# Substitutions in a nanobody against a YmaF family protein

The target is a YmaF family protein from Eubacteriales.

Target sequence: MNEDIKKPCHPKQHVHEVTGSVKIAGCCEYAHNHRFATVSSEAIPCDGTHVHEVKFQTDSCNGHTHEFCGTSSPAIDVGCGKHVHLIKGCTSMDAGHKHDFIVATLIENPVCD

Starting nanobody, numbered sequentially along the chain: QVQLQESGGGSVQPGGSLTLSCAASGYISRNTIFGWFRQAPGKENEGVAAISVRTGSTTYADSVKGRFTISRDNAKDTVYLRMNSLKPEDTAIYYCASVDLNYEYGDAAAYWGQGTQVTVSS

Modelled complex:
């Protein structure tokens, strides 16, 4: 049994599933949120760690959607050689409003190549 | 529910130091990650530091490595960001955030505070 238990310094290429909900916006009967589910870009190296680009379009609610495109936090070790990333952001303006959100990715999924 | 309140922001000259605090109230599970984010005018949110409650592991953005230190006081549920050797480019509103990895969806999984302003100018 020779498998090393260690944190990746320079990750092999991988992606993360990113699923979540944006925060509620709107007042009274117009209060609503949206859901999103996407997969990040491949890892983008950054001086001893890495980040991912994240892009999504939310589901539709009240006849509208929102979009987001942004960059994750650096990798966060969560044990057993696995890591996640956080994204805090604000969606595009649509239907006169935006939604704030914060999400953690799922752990990394390796890619071929 | 979790509530987060940042404090400790202010104005300093380049090379100065500040320590930000984030008081967390409510139930903090062991699968929680605390993070500090910052947003300068016209810029996107940048994750600057994070700490895992489960492992104590910390991570830092390249732009702050060696200058900023995140830590947590388990007994008080308080997270700190000690910022040394501050530069004008560190000027931003700093937000403390928590994410409970036990939840896939919903507002119950993630929280952040109102933010505290840090200004570094000569």
């Amino acid at each position: 049994m020779n498998e090393d238990i260690k944190k990746p310094c320079h990750p092999k290429q991988h992606v993360h599933e990113v699923t979540g909900s944006v925060k509620i916006a709107g007042c009274c009967e117009y209060a609503h949120n949206h859901r999103f589910a996407t997969v990040s870009s491949e890892a983008i190296p950054c001086d001893g760690t890495h980040v991912h680009e994240v892009k999504f379009q939310t589901d539709s609610c009240n006849g509208h959607t929102h979009e987001f495109c942004g960059t994750s936090s650096p990798a966060i070790d969560v044990g057993c050689g696995k890591h996640v990333h956080l994204i805090k952001g604000c969606t595009s303006m649509d239907a006169g409003h935006k939604h704030d959100f914060i999400v953690a990715t799922l752990i990394e999924n390796p890619v071929c190549d | 529910q979790v509530q987060l309140q940042e404090s400790g922001g202010g104005s300093v000259q380049p090379g100065g130091s500040l320590t930000l605090s984030c008081a967390a109230s409510g139930y903090i599970s062991r699968n929680t990650i605390f993070g500090w984010f910052r947003q300068a005018p016209g810029k996107e949110n940048e994750g600057v530091a994070a700490i895992s409650v489960r492992t104590g592991s910390t991570t830092y953005a390249d732009s702050v490595k060696g200058r900023f230190t995140i830590s947590r006081d388990n007994a008080k549920d308080t997270v700190y960001l000690r910022m040394n050797s501050l530069k004008p480019e560190d000027t931003a509103i700093y937000y403390c955030a928590s994410v409970d990895l036990n939840y896939e969806y919903g507002d119950a999984a993630a929280y952040w505070g109102q933010g505290t302003q840090v200004t570094v100018s000569s």

Every structure and effect described here is a prediction, and none comes from a binding measurement.

## 1. T59N

T59N, in the binder's CDR2, comes out behind the starting design in the prediction. Threonine hydrogen-bonds to the backbone of target A75 and rests against A75 and I76. Asparagine bonds to the backbone of target P74 and A75, but its packing shifts to P74. Losing the nonpolar contact with I76 may outweigh the added bond. The starting design remains the reference.

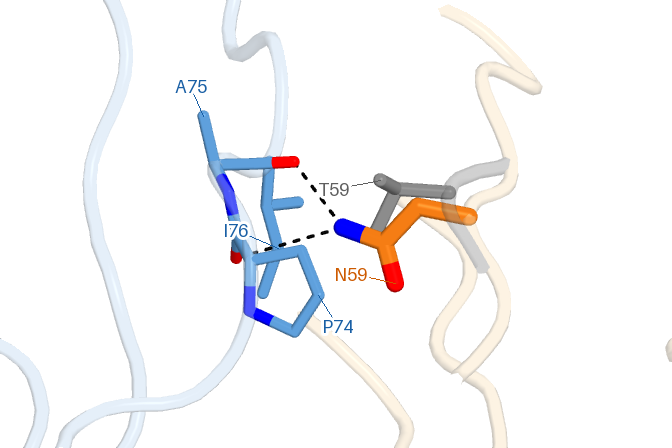
T59N beside target P74, A75 and I76, with the old side chain gray, the new one orange and target residues blue. In every panel, a dashed line is a polar contact in that particular model; the text goes by what most predictions agree on, which may be fewer bonds.

## 2. D107S

Computed binding is essentially unchanged by D107S in CDR3, and the substitution is not kept. Aspartate forms a salt bridge with target K23, whereas serine only grazes target T19. Binder A110 also loses its backbone hydrogen bond to K23, and binder S57 its packing against target D77. These contacts appear dispensable here.

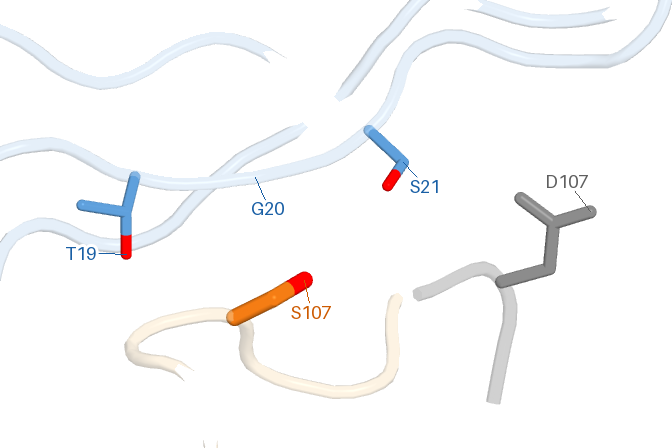
D107S near target T19, G20 and S21, with the old binder laid onto the new pose.

## 3. S57K

S57K, in CDR2, is predicted to stabilize the complex. Serine hydrogen-bonds to target D77; lysine lies against the same residue and forms a salt bridge with it. Pairing a positive charge with this carboxylate probably explains the gain. This candidate becomes the reference.

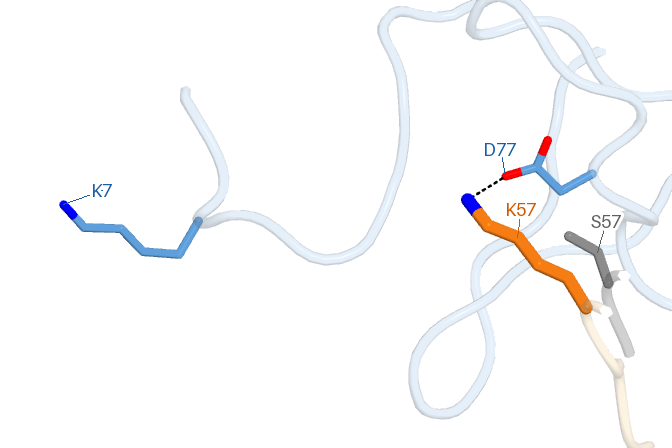
S57K with target K7 and D77.

## 4. T59N

With K57 now in the binder, T59N underperforms badly in silico. Threonine holds target A75 and I76 as before, but the asparagine variant cannot be placed reliably on the target, so there are no new contacts to interpret. The reference keeps T59.

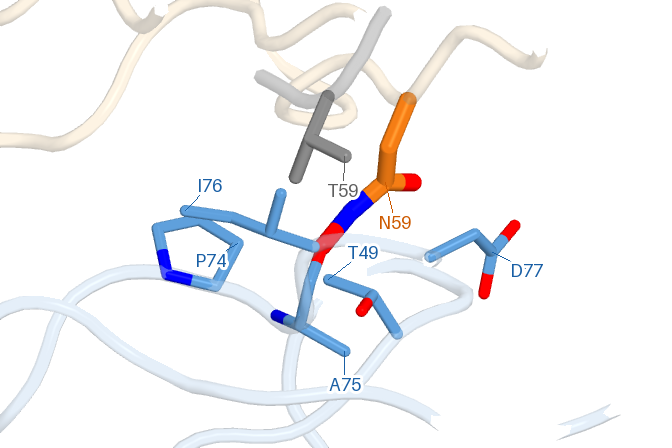
T59N among target T49, P74, A75, I76 and D77.

## 5. A110G

Computed binding goes up with A110G in CDR3. In the reference, alanine leans on target I102 but lacks the backbone hydrogen bond to target K23 seen in the starting design. Glycine gives up that packing and recovers the bond, perhaps because its flexible backbone settles closer to the target loop. G110 joins K57 in the reference.

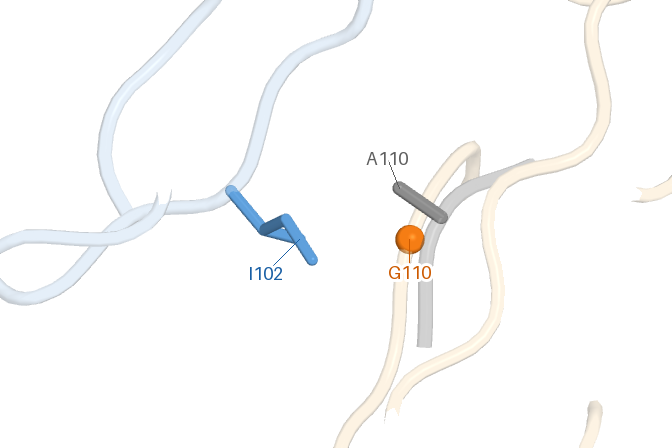
A110G next to target I102.

## 6. V99Y

The CDR3 substitution V99Y is predicted to destabilize the complex severely and is discarded. Valine sits against target L86, I102 and A104, a nonpolar patch on the strands. The tyrosine variant has no dependable binding geometry; its large ring may not fit the space that valine fills.

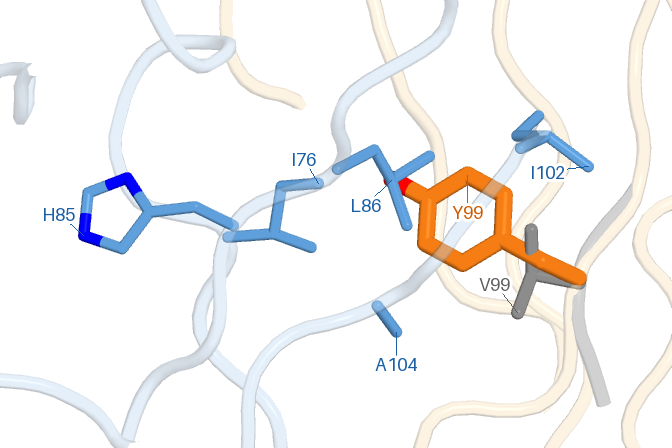
V99Y laid onto the earlier design's pose, near target L86, I102 and A104.

## 7. T55H, K57R, A108L

Together, T55H and K57R in CDR2 and A108L in CDR3 come out level with the reference in the prediction. Arginine preserves the salt bridge to target D77, suggesting that either positive side chain can serve. Histidine only skims target V78 and G79, where threonine packed against V78. Leucine finds no lasting partner, though alanine hardly reached target K23 either. None is carried forward.

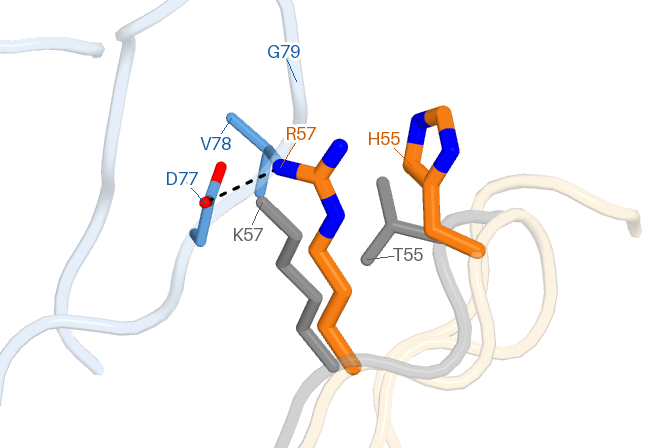
T55H and K57R beside target D77, V78 and G79.

## 8. V99G, G106Q, D107I

A candidate with V99G, G106Q and D107I, all in CDR3, is far inferior by the score and is dropped. Its placement on the target is uncertain. Binder G106 and D107 had only marginal contacts around target S21, so removing valine from target L86, I102 and A104 is a plausible cause, although the combination cannot establish that.

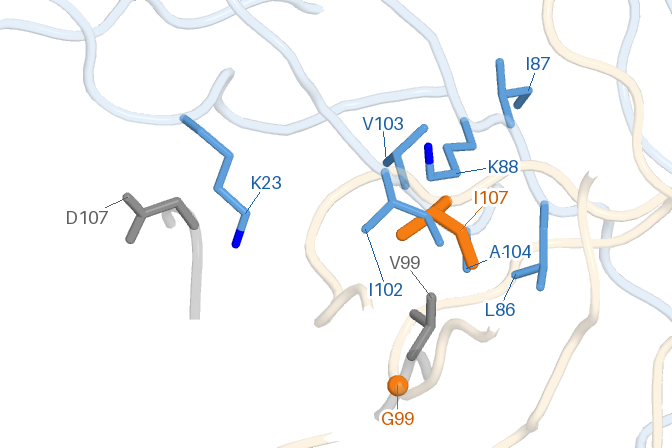
V99G and D107I laid onto the earlier design's pose, near target K23, L86, I102 and A104.

## 9. A97Y

Computed binding goes down sharply with A97Y, at the base of CDR3. Alanine scarcely reaches target I102, while tyrosine presses against both L86 and I102. However, binder framework residue F37 loses those same partners, and binder N45 loses its hydrogen bond to target K88. The ring seems to win its contacts by displacing existing ones, and A97 stays.

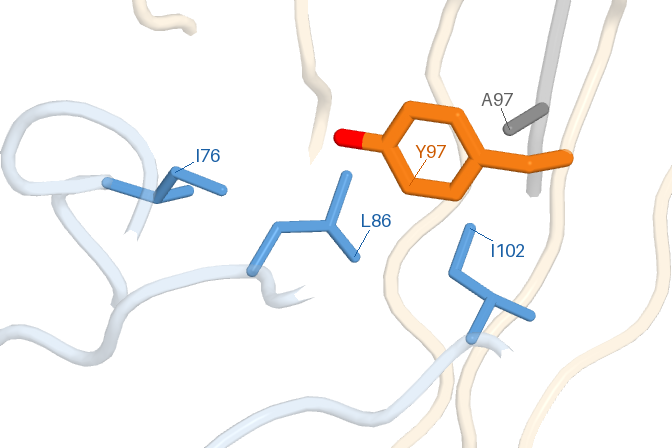
A97Y with target I76, L86 and I102.

## 10. G106S

G106S, in CDR3, makes no appreciable difference in silico. Serine, like glycine, only brushes target S21. Neighbouring binder Y105 gains packing against target T19 and a backbone hydrogen bond to S21, but these additions bring no clear predicted benefit. The reference is unchanged.

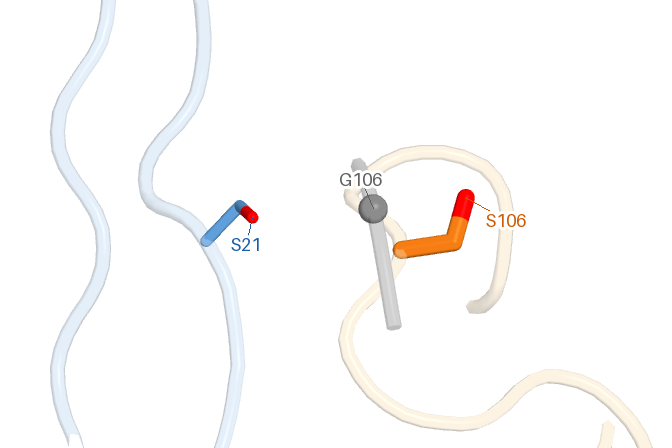
G106S beside target S21.

## 11. V99S

V99S comes out far behind in the prediction and is rejected. No trustworthy pose emerges for the variant. Small, polar serine is probably a poor replacement for valine against target L86, I102 and A104. Taken with the tyrosine result, this suggests that the position needs both modest size and nonpolar character.

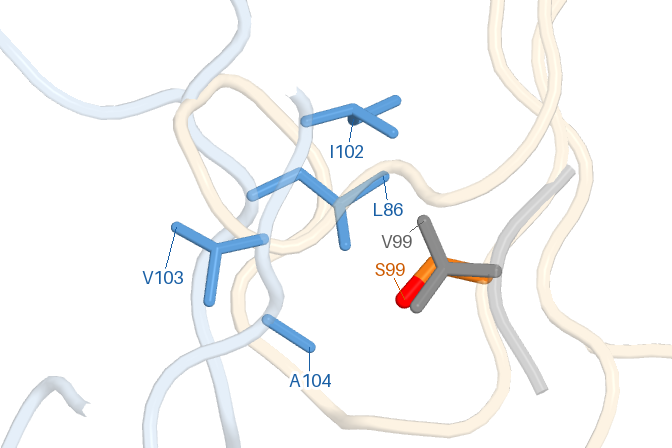
V99S laid onto the earlier design's pose, near target L86, I102 and A104.

## 12. S52N, G106R, Y111L

Combining S52N in CDR2 with G106R and Y111L in CDR3 is predicted to destabilize the complex greatly. Asparagine turns a faint contact with target D77 into a hydrogen bond to its backbone, while binder positions 106 and 111 remain peripheral. Elsewhere, binder N45 lets go of target K88, and binder T55 stops packing against target V78. Those losses may explain the result, but cannot be traced to one substitution. The reference stands.

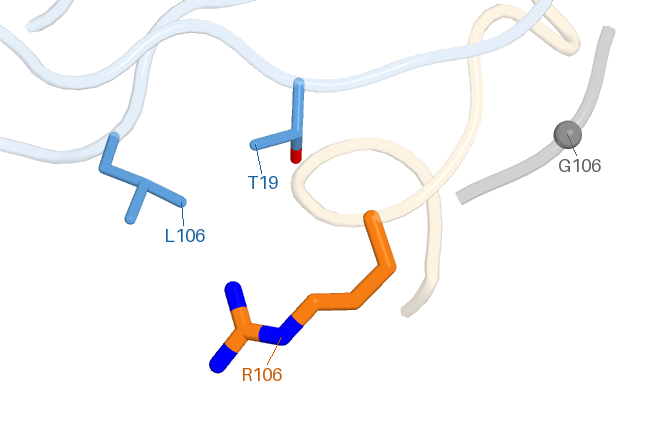
G106R with target T19 and L106, the old binder laid onto the new pose.

## 13. T59F

By the score, T59F is far inferior to the reference. Threonine here fits against target P74, A75 and I76 and hydrogen-bonds to the A75 backbone. Phenylalanine has no side-chain donor for that bond and may be too bulky, though the variant's pose is too uncertain to tell. It is not kept.

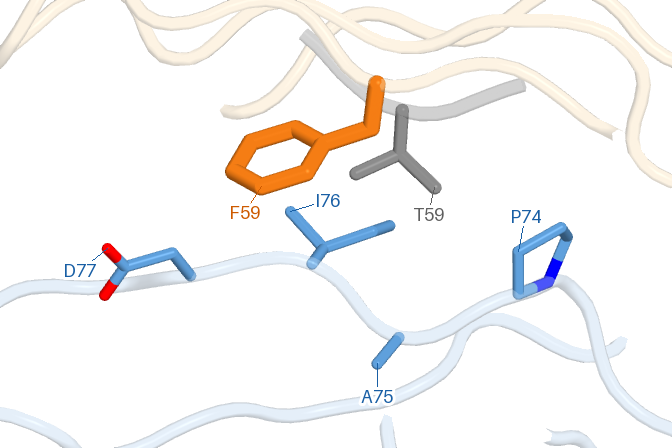
T59F beside target P74, A75, I76 and D77.

## 14. T55G, G106R, G110A

The candidate carrying T55G, G106R and the reversion G110A underperforms heavily in silico and is set aside. In the reference, binder T55 rests on target V78, binder G106 lies at the edge of target S21, and binder G110 bonds through its backbone to target K23. The variant has no reliable pose, so the separate effects remain unknown.

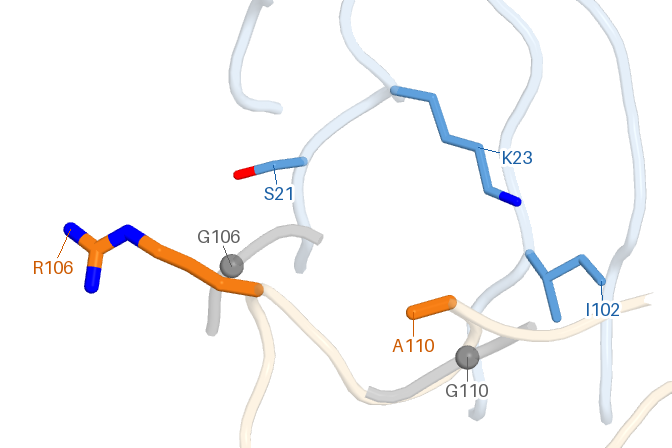
G110A and G106R with target S21, K23 and I102.

## 15. R54S

Computed binding holds steady with R54S in CDR2. Arginine hydrogen-bonds to the backbone of target V78, which the shorter serine hardly reaches. That bond apparently contributes little, perhaps because immobilizing a long, flexible side chain offsets it. R54 is retained.

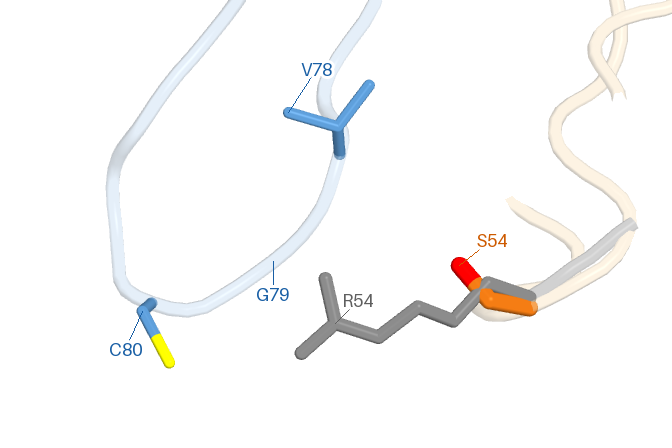
R54S near target V78, G79 and C80.

## 16. A50F, T55Y, T59N

A50F, T55Y and T59N, all in CDR2, together come out ahead in the prediction and enter the reference. Alanine touched only target I76, whereas phenylalanine covers S73, P74, I76 and L86. Tyrosine extends the contact with target V78 to G79. Asparagine keeps the bond to target A75 and the packing against A75 and I76, gives up P74, and adds hydrogen bonds to the backbone and side chain of target D77. Binder K57 loses its salt bridge to D77.

Since T59N alone was unfavorable, its value probably depends on its neighbours. The aromatic rings may seat the loop so that asparagine fits, or simply outweigh its cost; no substitution can be credited individually.

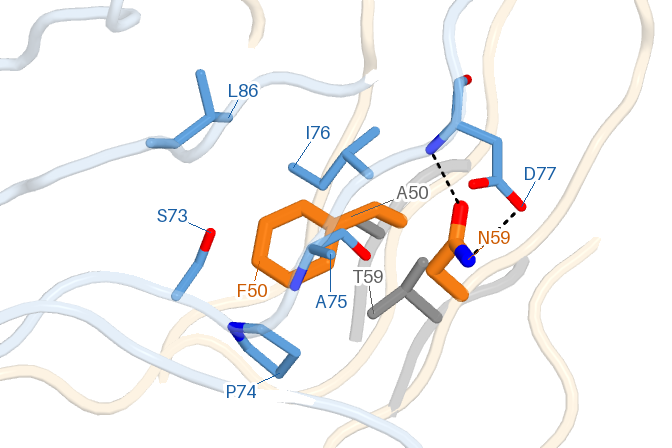
T59N and A50F among target S73, P74, A75, I76, D77 and L86.

## 17. S52G, Y55H, G106A

With S52G and Y55H in CDR2 and G106A in CDR3, the candidate roughly ties the reference by the score. Glycine loses serine's slight contact with target D77, and histidine only grazes target V78 and G79, which tyrosine covered. Binder position 106 remains marginal, shifting from target S21 to G20. The tie suggests that tyrosine's packing is not essential, and none of these substitutions is adopted.

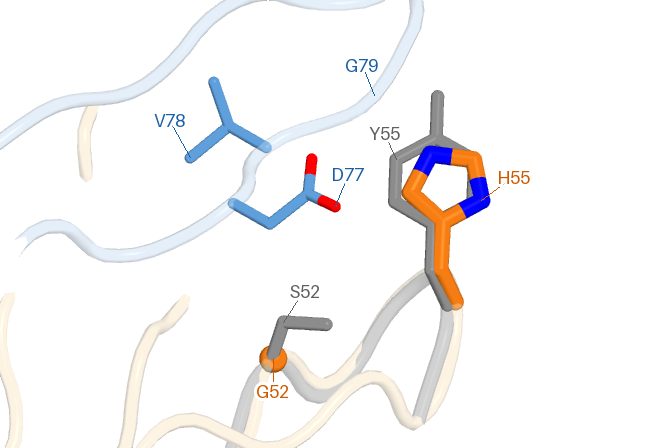
Y55H and S52G near target D77, V78 and G79.

## What this target wants from a binder

The best design is candidate 16, which carries A50F, T55Y, S57K, T59N and A110G. It far outperforms the starting nanobody in silico, and its interface is predicted with confidence.

Final sequence: QVQLQESGGGSVQPGGSLTLSCAASGYISRNTIFGWFRQAPGKENEGVAFISVRYGKTNYADSVKGRFTISRDNAKDTVYLRMNSLKPEDTAIYYCASVDLNYEYGDAAGYWGQGTQVTVSS

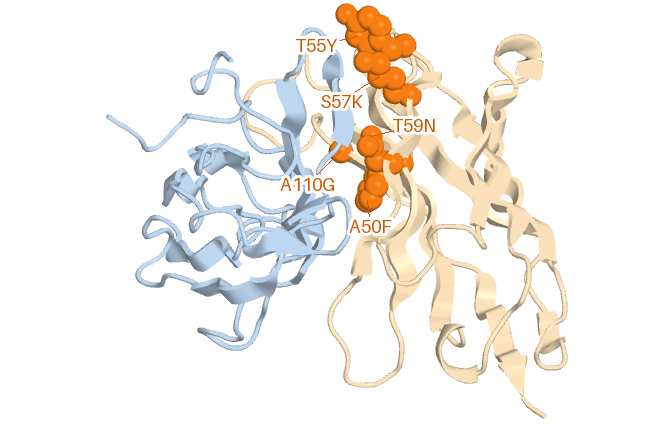
The final complex, with the target pale blue, the binder pale orange and side chains that differ from the start as orange spheres.

The predictions favor a closely fitted nonpolar core over target L86 and I102. Binder F37 and the compact V99 cover both residues, and a small side chain at binder position 97 appears to leave them room. The binder framework extends this surface: W112 spans target K23, K88 and D100 to I102, while N45 and Y95 meet K88. Glycine is preferred to alanine at binder position 110, where the backbone bonds to target K23.

Along target S73 to G79, the favored CDR2 combines aromatic F50 and Y55 with hydrogen-bonding N59. Without those rings, threonine is the better choice at 59. A positive side chain at binder position 57 suits target D77, although its salt bridge is absent from the final model.

The predictions argue against bulky or polar replacements for binder V99, against tyrosine at 97 or phenylalanine at 59, and against new contacts that come at the expense of the framework's hold on target L86, K88 and I102.